# Side-chain edits in a minibinder against UDP-N-acetylglucosamine kinase

Target, UDP-N-acetylglucosamine kinase: MNKIYFISGVNGVGKTSIMPHLKVVLPVRKFEIHDFDERGVPGNADGRWRISETKYWVEEGIKLAQENKSLIICGFVKPADFQELLSNKDIKIVLIFLDARPEVIRQRLTGRYSKDGYFNESQTVIGKPITVFIDGNIYISGQMKRVFEDLNSPIIDTSDLTPEEVAKKVIEFI

Starting binder: MLTEKELKQLEELNEKVENGEKLTKEEKKTGIRLLEKMLKIVKTVKDPKEKKKYEDMIDYSFDNGFENQLFR

Predicted complex (target, then binder):
């Protein structure tokens, strides 16, 4: 039975890094692999946008199932944003959460923004925007982990794994 | 804990974001300070009711687009 897989997690857990490794292993005639954000993220994106985009990808997965293909979506999703779609009998939706220890998330995000210069102009603001952004991602990751645990969804700790190793663990659920 | 003044500032900023208004540079600075304080409070508060209150305030700020405006 064809399914839709959503691989969720916050910035710094490797959601996008695993996509090339999944594409190498999974047959293209049976799977499509997409980034949740690939259609663009509006500057004013909010929870309503995320609910609408979640519905879009679920509908795409239903279309693909009619063609005997499964859909894999990598990106931040919240189970509540699926609303009634999680109980849809026409398609099976599998939610997987990528987790990491707080210090690992901090280390990965600190290194990313140090190289890319994302907050170069605003890094010296008194609110220390990069530090607050990182602390926010750590907090949200902890909250989402509990939500996924309450749903009995798979949780993959990525802290000591390479992107390839994470992809192998994800494939165990596909 | 946030003071009553700080809670009112947070409410006003959230309302602007909900209405589709863009925050000014100074409003973003205030929002970042309030978010930083809430993140520190939620880590240390012992009372489960107060912890839940701050968790809900932080979650709401991320869901209404507030966080996007602060860091974009």
């Amino acid at each position: 039975m064809n399914k839709i897989y959503f691989i969720s997690g916050v910035n710094g857990v490797g959601k996008t890094s695993i996509m090339p490794h999944l594409k190498v292993v999974l047959p293209v005639r049976k799977f499509e692999i997409h980034d949740f954000d690939e259609r663009g993220v509006p500057g004013n994106a909010d929870g309503r946008w995320r609910i609408s985009e979640t519905k879009y990808w679920v509908e795409e997965g239903i279309k693909l199932a009619q063609e005997n293909k499964s859909l894999i979506i990598c990106g931040f999703v919240k189970p509540a944003d699926f609303q009634e779609l999680l109980s849809n009998k026409d398609i099976k939706i599998v939610l997987i959460f990528l987790d990491a220890r707080p210090e690992v998330i901090r280390q990965r995000l600190t290194g990313r923004y140090s190289k890319d210069g994302y907050f170069n102009e605003s890094q010296t603001v008194i609110g220390k925007p990069i530090t607050v952004f990182i602390d926010g991602n750590i907090y949200i990751s902890g909250q989402m982990k509990r939500v996924f645990e309450d749903l009995n969804s798979p949780i993959i700790d990525t802290s000591d794994l390479t992107p390839e190793e994470v992809a192998k663990k994800v494939i165990e659920f596909i | 804990m946030l003071t009553e003044k700080e809670l009112k500032q947070l409410e006003e900023l959230n309302e602007k974001v909900e209405n589709g208004e863009k925050l000014t540079k100074e409003e973003k600075k205030t929002g970042i300070r309030l978010l930083e304080k809430m993140l520190k409070i939620v880590k240390t508060v012992k009372d489960p009711k107060e912890k839940k209150k701050y968790e809900d305030m932080i979650d709401y700020s991320f869901d209404n687009g507030f966080e996007n405006q602060l860091f974009r």

All structures and outcomes described here were predicted by computation rather than measured.

## I58->Q/F71->I

Binder I58, in helix 3, rested against target Y139, while F71, in helix 4, lay among target F119, P129, V132 and F133. Predicted binding was greatly diminished in this variant, and the edits were discarded. No reliable complex emerged. Making one nonpolar contact polar while shrinking another plausibly weakened both patches.

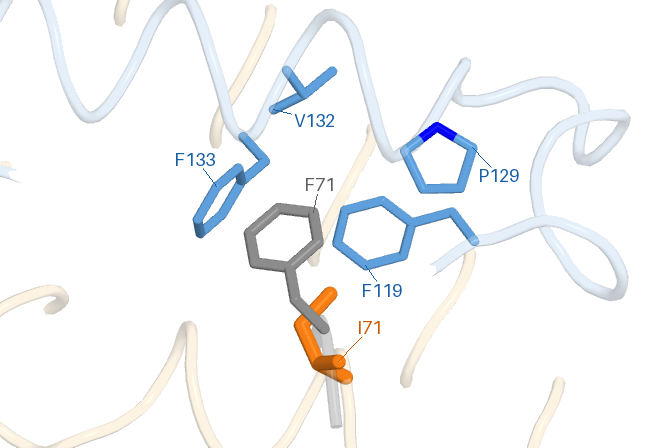
F71->I overlaid on the parent's pose near target F119, P129, V132 and F133, with the old side chain gray, the new one orange and target residues blue. Throughout, dashed lines are the polar contacts of just the one model drawn; the discussion ignores those that don't recur across predictions.

## D59->W/G65->N

Binder D59 grazed target Y139 and I140, and the loop residue G65 grazed target A45 and D46. The edited complex was predicted to form about as readily, so the parent sequence stood. W59 reached target K78, I140, Q143 and M144, and N65 hydrogen-bonded to the backbone of target G43 and A45. Binder D63 now lay near target D81, and their repulsion may have offset these gains.

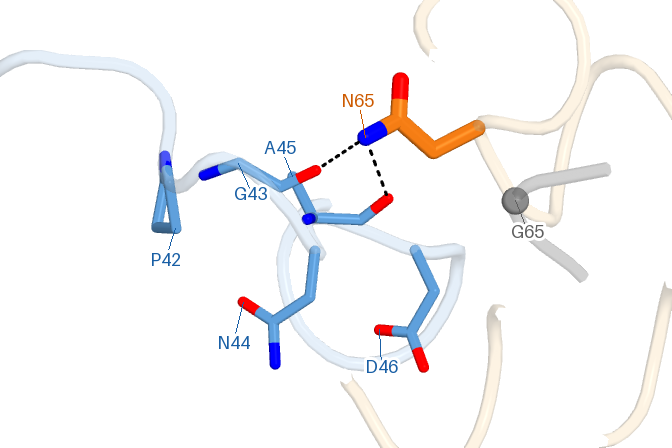
G65->N beside the target loop from P42 to D46.

## E55->K/F62->M

In helix 3, binder E55 brushed target Y139 and Q143, and F62 covered target G136 and I140. The binding outlook was likely neutral, and neither edit was kept. M62 held no stable contact, but K55 settled against target Y139 and Q143, and binder D59 hydrogen-bonded to that tyrosine. Gains along the helix may have compensated for the lost ring.

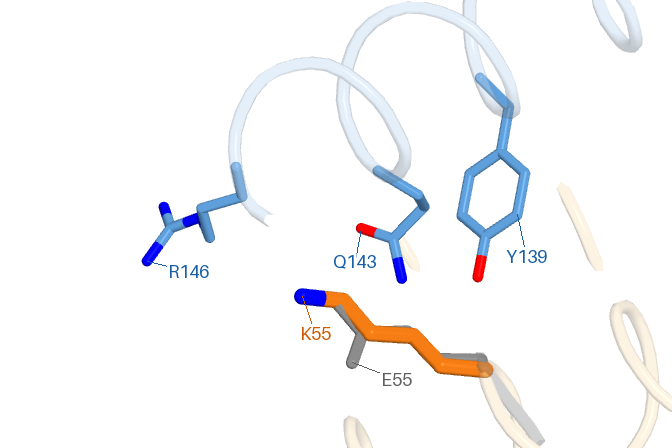
E55->K with target Y139, Q143 and R146.

## E36->D/F62->S

Binder E36, in helix 2, leaned on target V132, and F62 met target G136 and I140. Judged against the parent sequence, the pair conferred much poorer predicted binding and was dropped. The binder could not be placed with confidence. Small, polar serine may have left a gap that methionine could partly fill, although E36->D was a possible contributor.

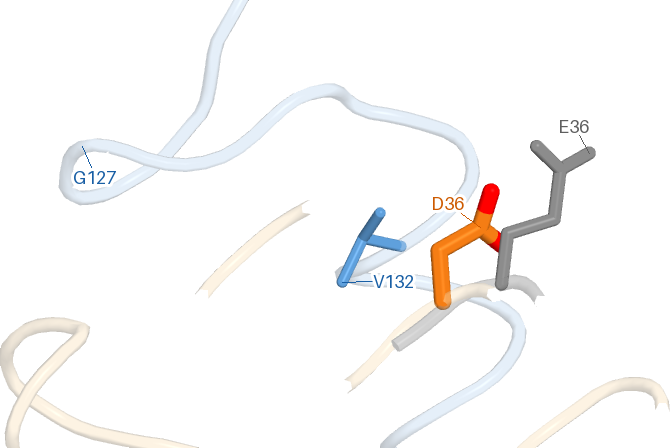
E36->D near target G127 and V132.

## L39->I/E55->I

Binder L39, in helix 2, lay across target D135, G136 and Y139, while E55 skimmed target Y139 and Q143. These edits rendered the modelled binder far less sticky and were rejected. No dependable arrangement was found. Isoleucine branches next to the backbone, which may have hindered a close fit against the target helix at either position.

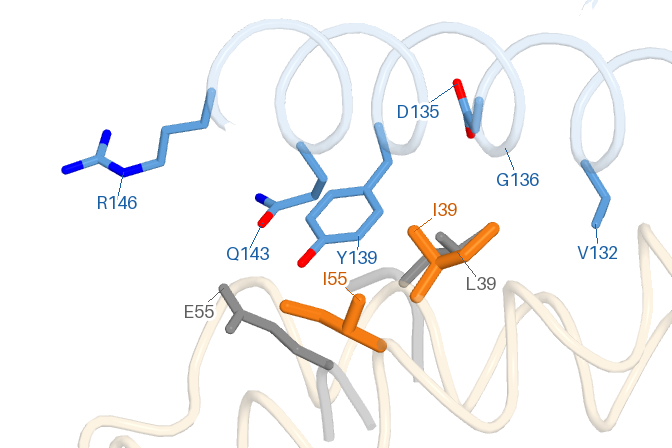
L39->I/E55->I with target V132, D135, G136, Y139, Q143 and R146.

## L35->I/D59->A

Binder L35, in helix 2, contacted target V132, and D59 lay at the fringe of target Y139 and I140. Predicted binding was diminished, leaving the parent sequence in place. I35 still met target V132, whereas A59 made no lasting contact. Altered packing at 35 or the loss of reach at 59 could have been responsible.

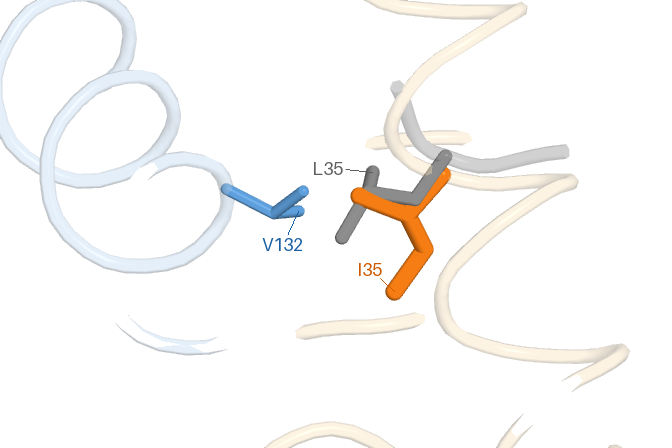
L35->I beside target V132.

## R33->K/E67->F

Binder R33 had no regular partner on the target, and E67, in helix 4, only grazed target F133. With these edits the complex was predicted to form more readily, and the variant became the parent sequence. K33 remained unengaged, while F67 lay against target G136, although binder F71 lost contact with target P129. Glycine leaves room for a ring to approach a helix, which may have helped, but the edits were not separated.

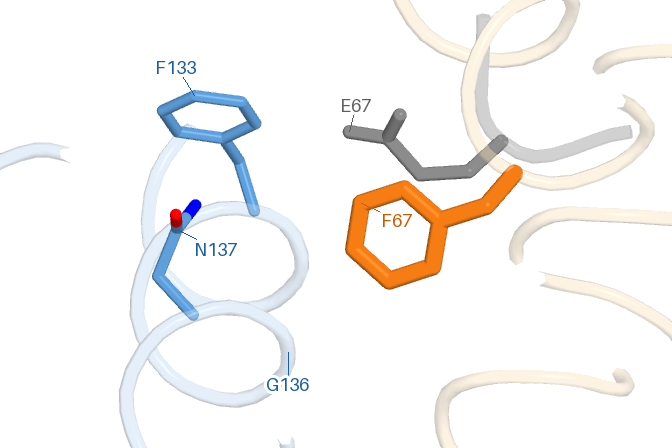
E67->F with target F133, G136 and N137.

## E36->D/D63->E

Binder E36 now formed a salt bridge with target K128 besides touching target V132. Binder D63, in helix 3, bridged to target R50 and K78 and shared a backbone hydrogen bond with target G47. The binding outlook was likely positive, and both edits were carried forward.

The contacts did not readily explain this. D36 kept target V132 but lost its salt bridge and neared target D135. E63 kept target G47 and K78 but lost R50 and approached the like-charged D81. Binder K29 did gain contact with target V125. The result cast suspicion on F62->S in the earlier pairing with E36->D.

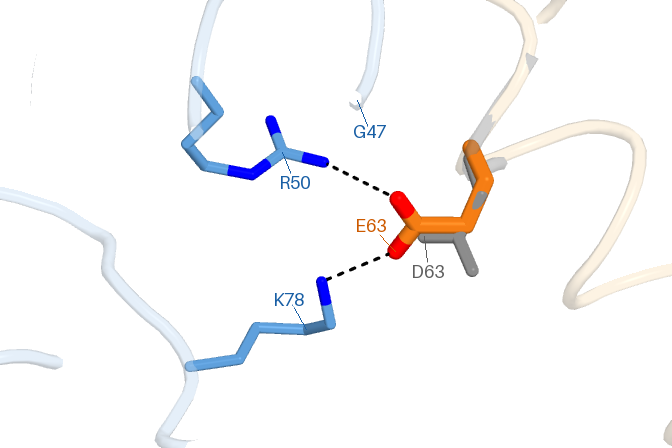
D63->E with target G47, R50 and K78.

## L35->F/F67->L

Binder L35 touched target V132, and F67 touched target G136. Relative to the parent sequence, these edits conferred sharply reduced predicted binding and were set aside. F35 extended to target G136, while L67 shifted to target F133. Binder K29 lost target V125 and I126, and binder D59 lost its hydrogen bond to target Y139, suggesting that the bulkier F35 may have displaced the helices.

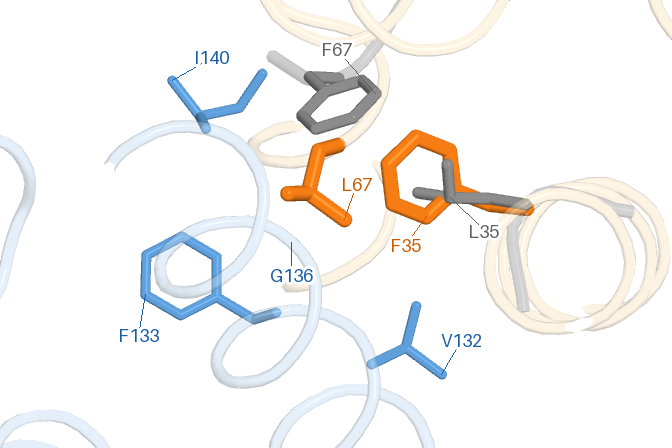
L35->F/F67->L among target V132, F133, G136 and I140.

## E63->Y/N64->H

Binder E63 held target G47 and K78, and neighbouring N64 brushed target D46. The edits made the binder much less sticky in the prediction and were not retained. Y63 lay against target F76 and K78 without the salt bridge or backbone hydrogen bond, and H64 only skimmed target D46 and G47. Aromatic packing was apparently a poor substitute for those polar links.

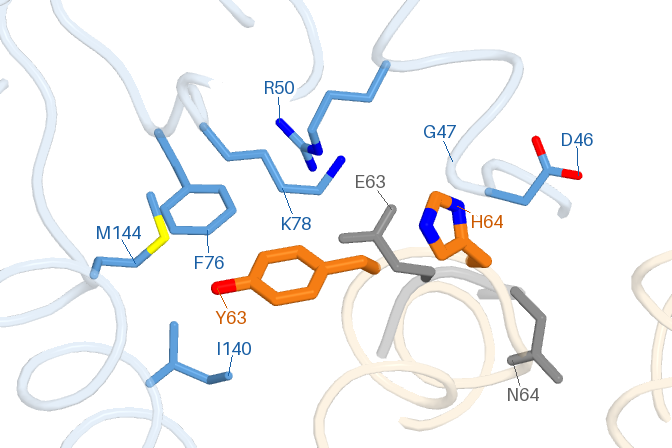
E63->Y/N64->H with target D46, G47, R50, F76, K78, I140 and M144.

## V17->L/E55->Q

Binder V17, in helix 1, had no consistent target contact, while E55 rested on target Y139. Predicted binding was enhanced, and this variant became the parent sequence. L17 grazed target R48, and Q55 added a hydrogen bond involving backbone to its contact with target Y139. Binder G20 and D59 gained hydrogen bonds to target N44 and Q143 respectively, and binder F67 reached target I140. Despite some lost packing from helix 2, a small overall resettling may have favored the complex.

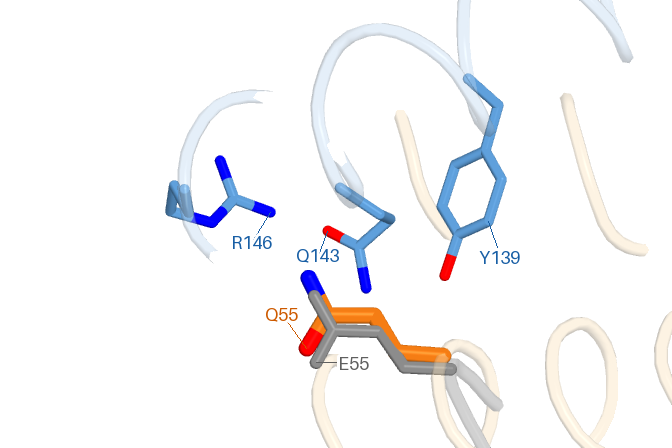
E55->Q with target Y139, Q143 and R146.

## Q55->E/E63->D

Binder Q55 was hydrogen-bonded to target Y139, and E63 engaged target G47 and K78. After these reversions the complex was expected to form about as readily, and the parent sequence was unchanged. The hydrogen bonds from binder 55 and G20 disappeared, but D63 recovered the salt bridge to target R50 and avoided target D81. These effects may have cancelled.

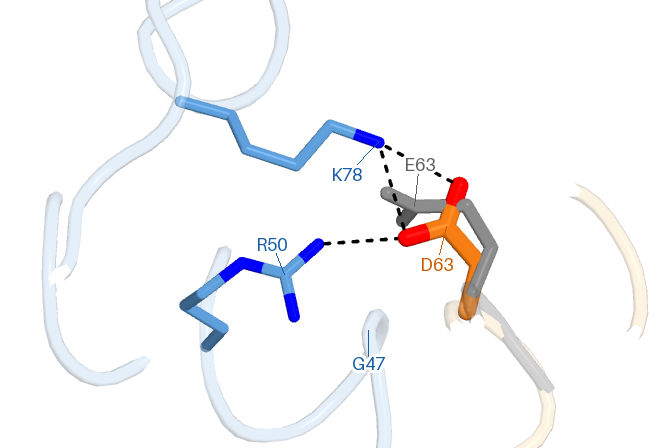
E63->D with target G47, R50 and K78.

## Q55->V/E63->M

Again the starting points were binder Q55, against target Y139, and E63, paired with target K78 and G47. The binding outlook was likely negative, and the variant was dropped. V55 scarcely reached target Y139 and Q143. M63 preserved the backbone bond to target G47 but could form no salt bridge, and hydrogen bonds to target N44, R48 and Y139 vanished elsewhere. Both the shorter reach at 55 and the missing charge at 63 were plausible causes.

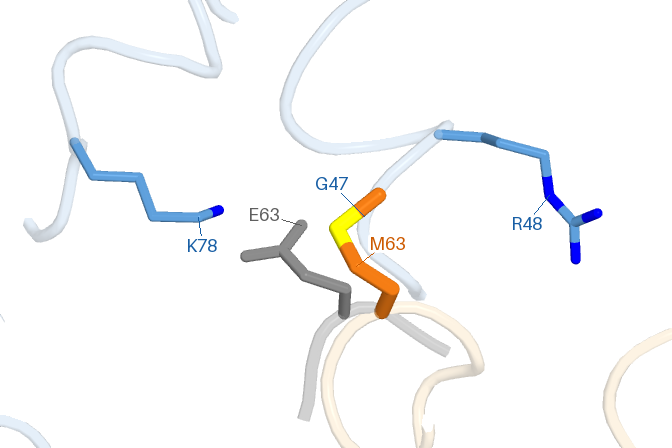
E63->M with target G47, R48 and K78.

## I32->P/F71->L

Binder I32, in helix 2, met target P129 and V132. Binder F71 contacted target F119, V132 and F133, with a backbone hydrogen bond to target Y118. Compared with the parent sequence, the edits conferred far weaker predicted binding and were discarded. The modelling gave no trustworthy complex. Proline probably disturbed the helix, and leucine, like isoleucine earlier, may have underfilled the site of the ring.

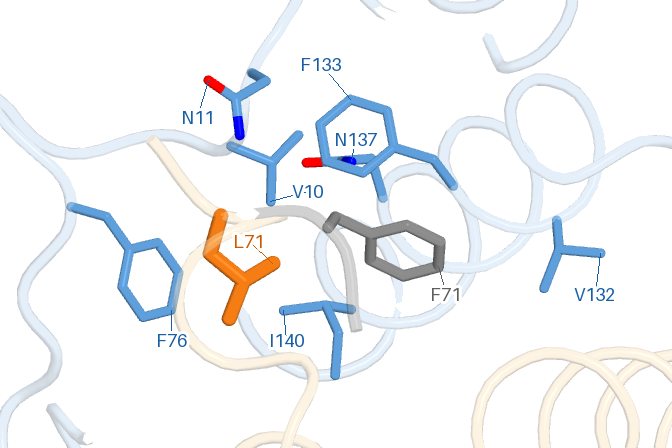
F71->L overlaid on the parent's pose near target V10, N11, F76, V132, F133, N137 and I140.

## L39->K/E63->D

Binder L39 spanned target D135, G136 and Y139, and E63 bound target G47 and K78. This pair left the modelled binder far less sticky and was rejected. Its placement on the target was unresolved. Because D63 had been tolerated before, K39 was the likelier cause, putting a charge where leucine had fitted closely.

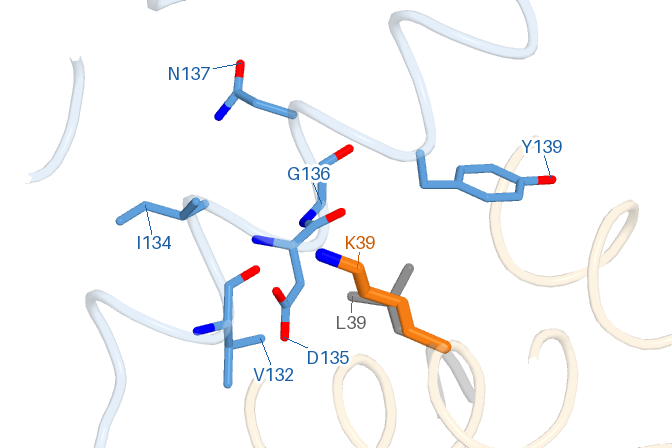
L39->K overlaid on the parent's pose near target V132, I134, D135, G136, N137 and Y139.

## Q55->E/F67->E

Binder Q55 contacted target Y139, and F67 covered target G136 and I140. Predicted binding was enhanced, and the variant became the parent sequence. E55 stayed against target Y139, while E67 hydrogen-bonded to target N11 and N137 and lay against target F133. Hydrogen bonds to target N44, R48 and Q143 were lost elsewhere. Since Q55->E had appeared in a neutral variant, E67 was the likelier source of the gain. It had made little contact in the starting binder, so its value seemed to depend on the intervening edits.

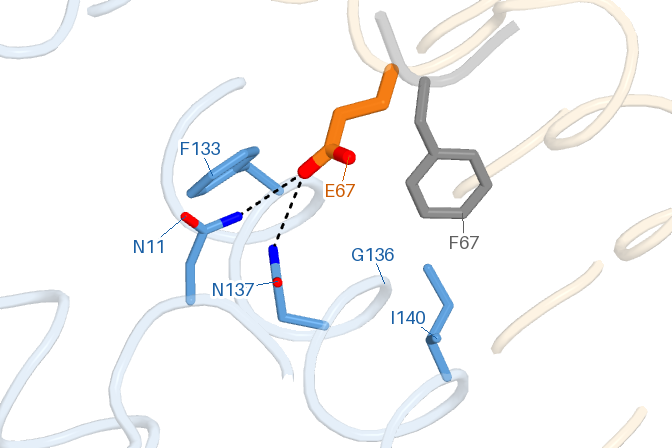
F67->E with target N11, F133, G136, N137 and I140.

## E55->W/E63->Q

Binder E55 rested on target Y139, and E63 now bridged to both target R50 and K78 while keeping its backbone bond to target G47. The edited complex was predicted to form far less readily, and the parent sequence was retained. No credible binding geometry resulted. Glutamine removed the charge that paired with the basic residues, and tryptophan may have crowded the tyrosine.

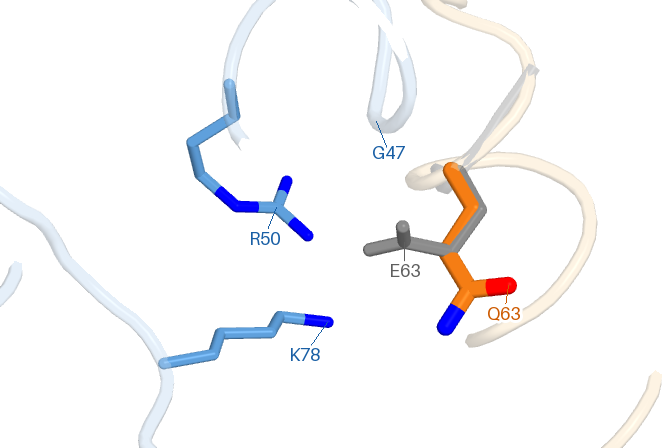
E63->Q overlaid on the parent's pose near target G47, R50 and K78.

## The resulting design and the target's preferences

The best design was the Q55->E/F67->E variant: MLTEKELKQLEELNEKLENGEKLTKEEKKTGIKLLDKMLKIVKTVKDPKEKKKYEDMIDYSFENGFENQLFR

It differed from the start by V17->L/R33->K/E36->D/D63->E, since positions 55 and 67 had returned to glutamate. Its interface was modelled with confidence, and its predicted binding was far better than the starting binder's.

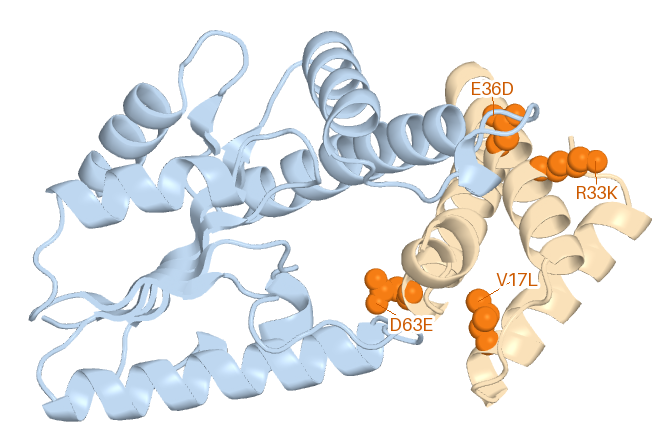
The whole final complex, with the target pale blue, the binder pale orange and side chains that differ from the start as orange spheres.

The predictions favored nonpolar cover along the target helix from P129 to I140. Binder I32 and L35 met target V132, binder L39, V42 and I58 surrounded target Y139, binder F62 covered target G136 and I140, and binder F71 lay among target F119, P129, V132 and F133. Leucine was preferred at 35 and 39, phenylalanine at 71, and a large nonpolar side chain at 62.

Beside this patch, the predictions favored aspartate or glutamate at binder 63, facing target R50 and K78. Glutamate at binder 67 could bond to target N11 and N137, although phenylalanine also served in earlier parents, and binder N68 held the backbone of target A45. Binder 55 accepted long polar side chains (E, Q or K) against target Y139.

As edits always came in pairs, individual blame remained an inference. With that reservation, the predictions argued against an uncharged residue at binder 63, proline at 32, smaller side chains at 71, polar residues at 39, 58 or 62, and branched or bulky nonpolar residues at 55.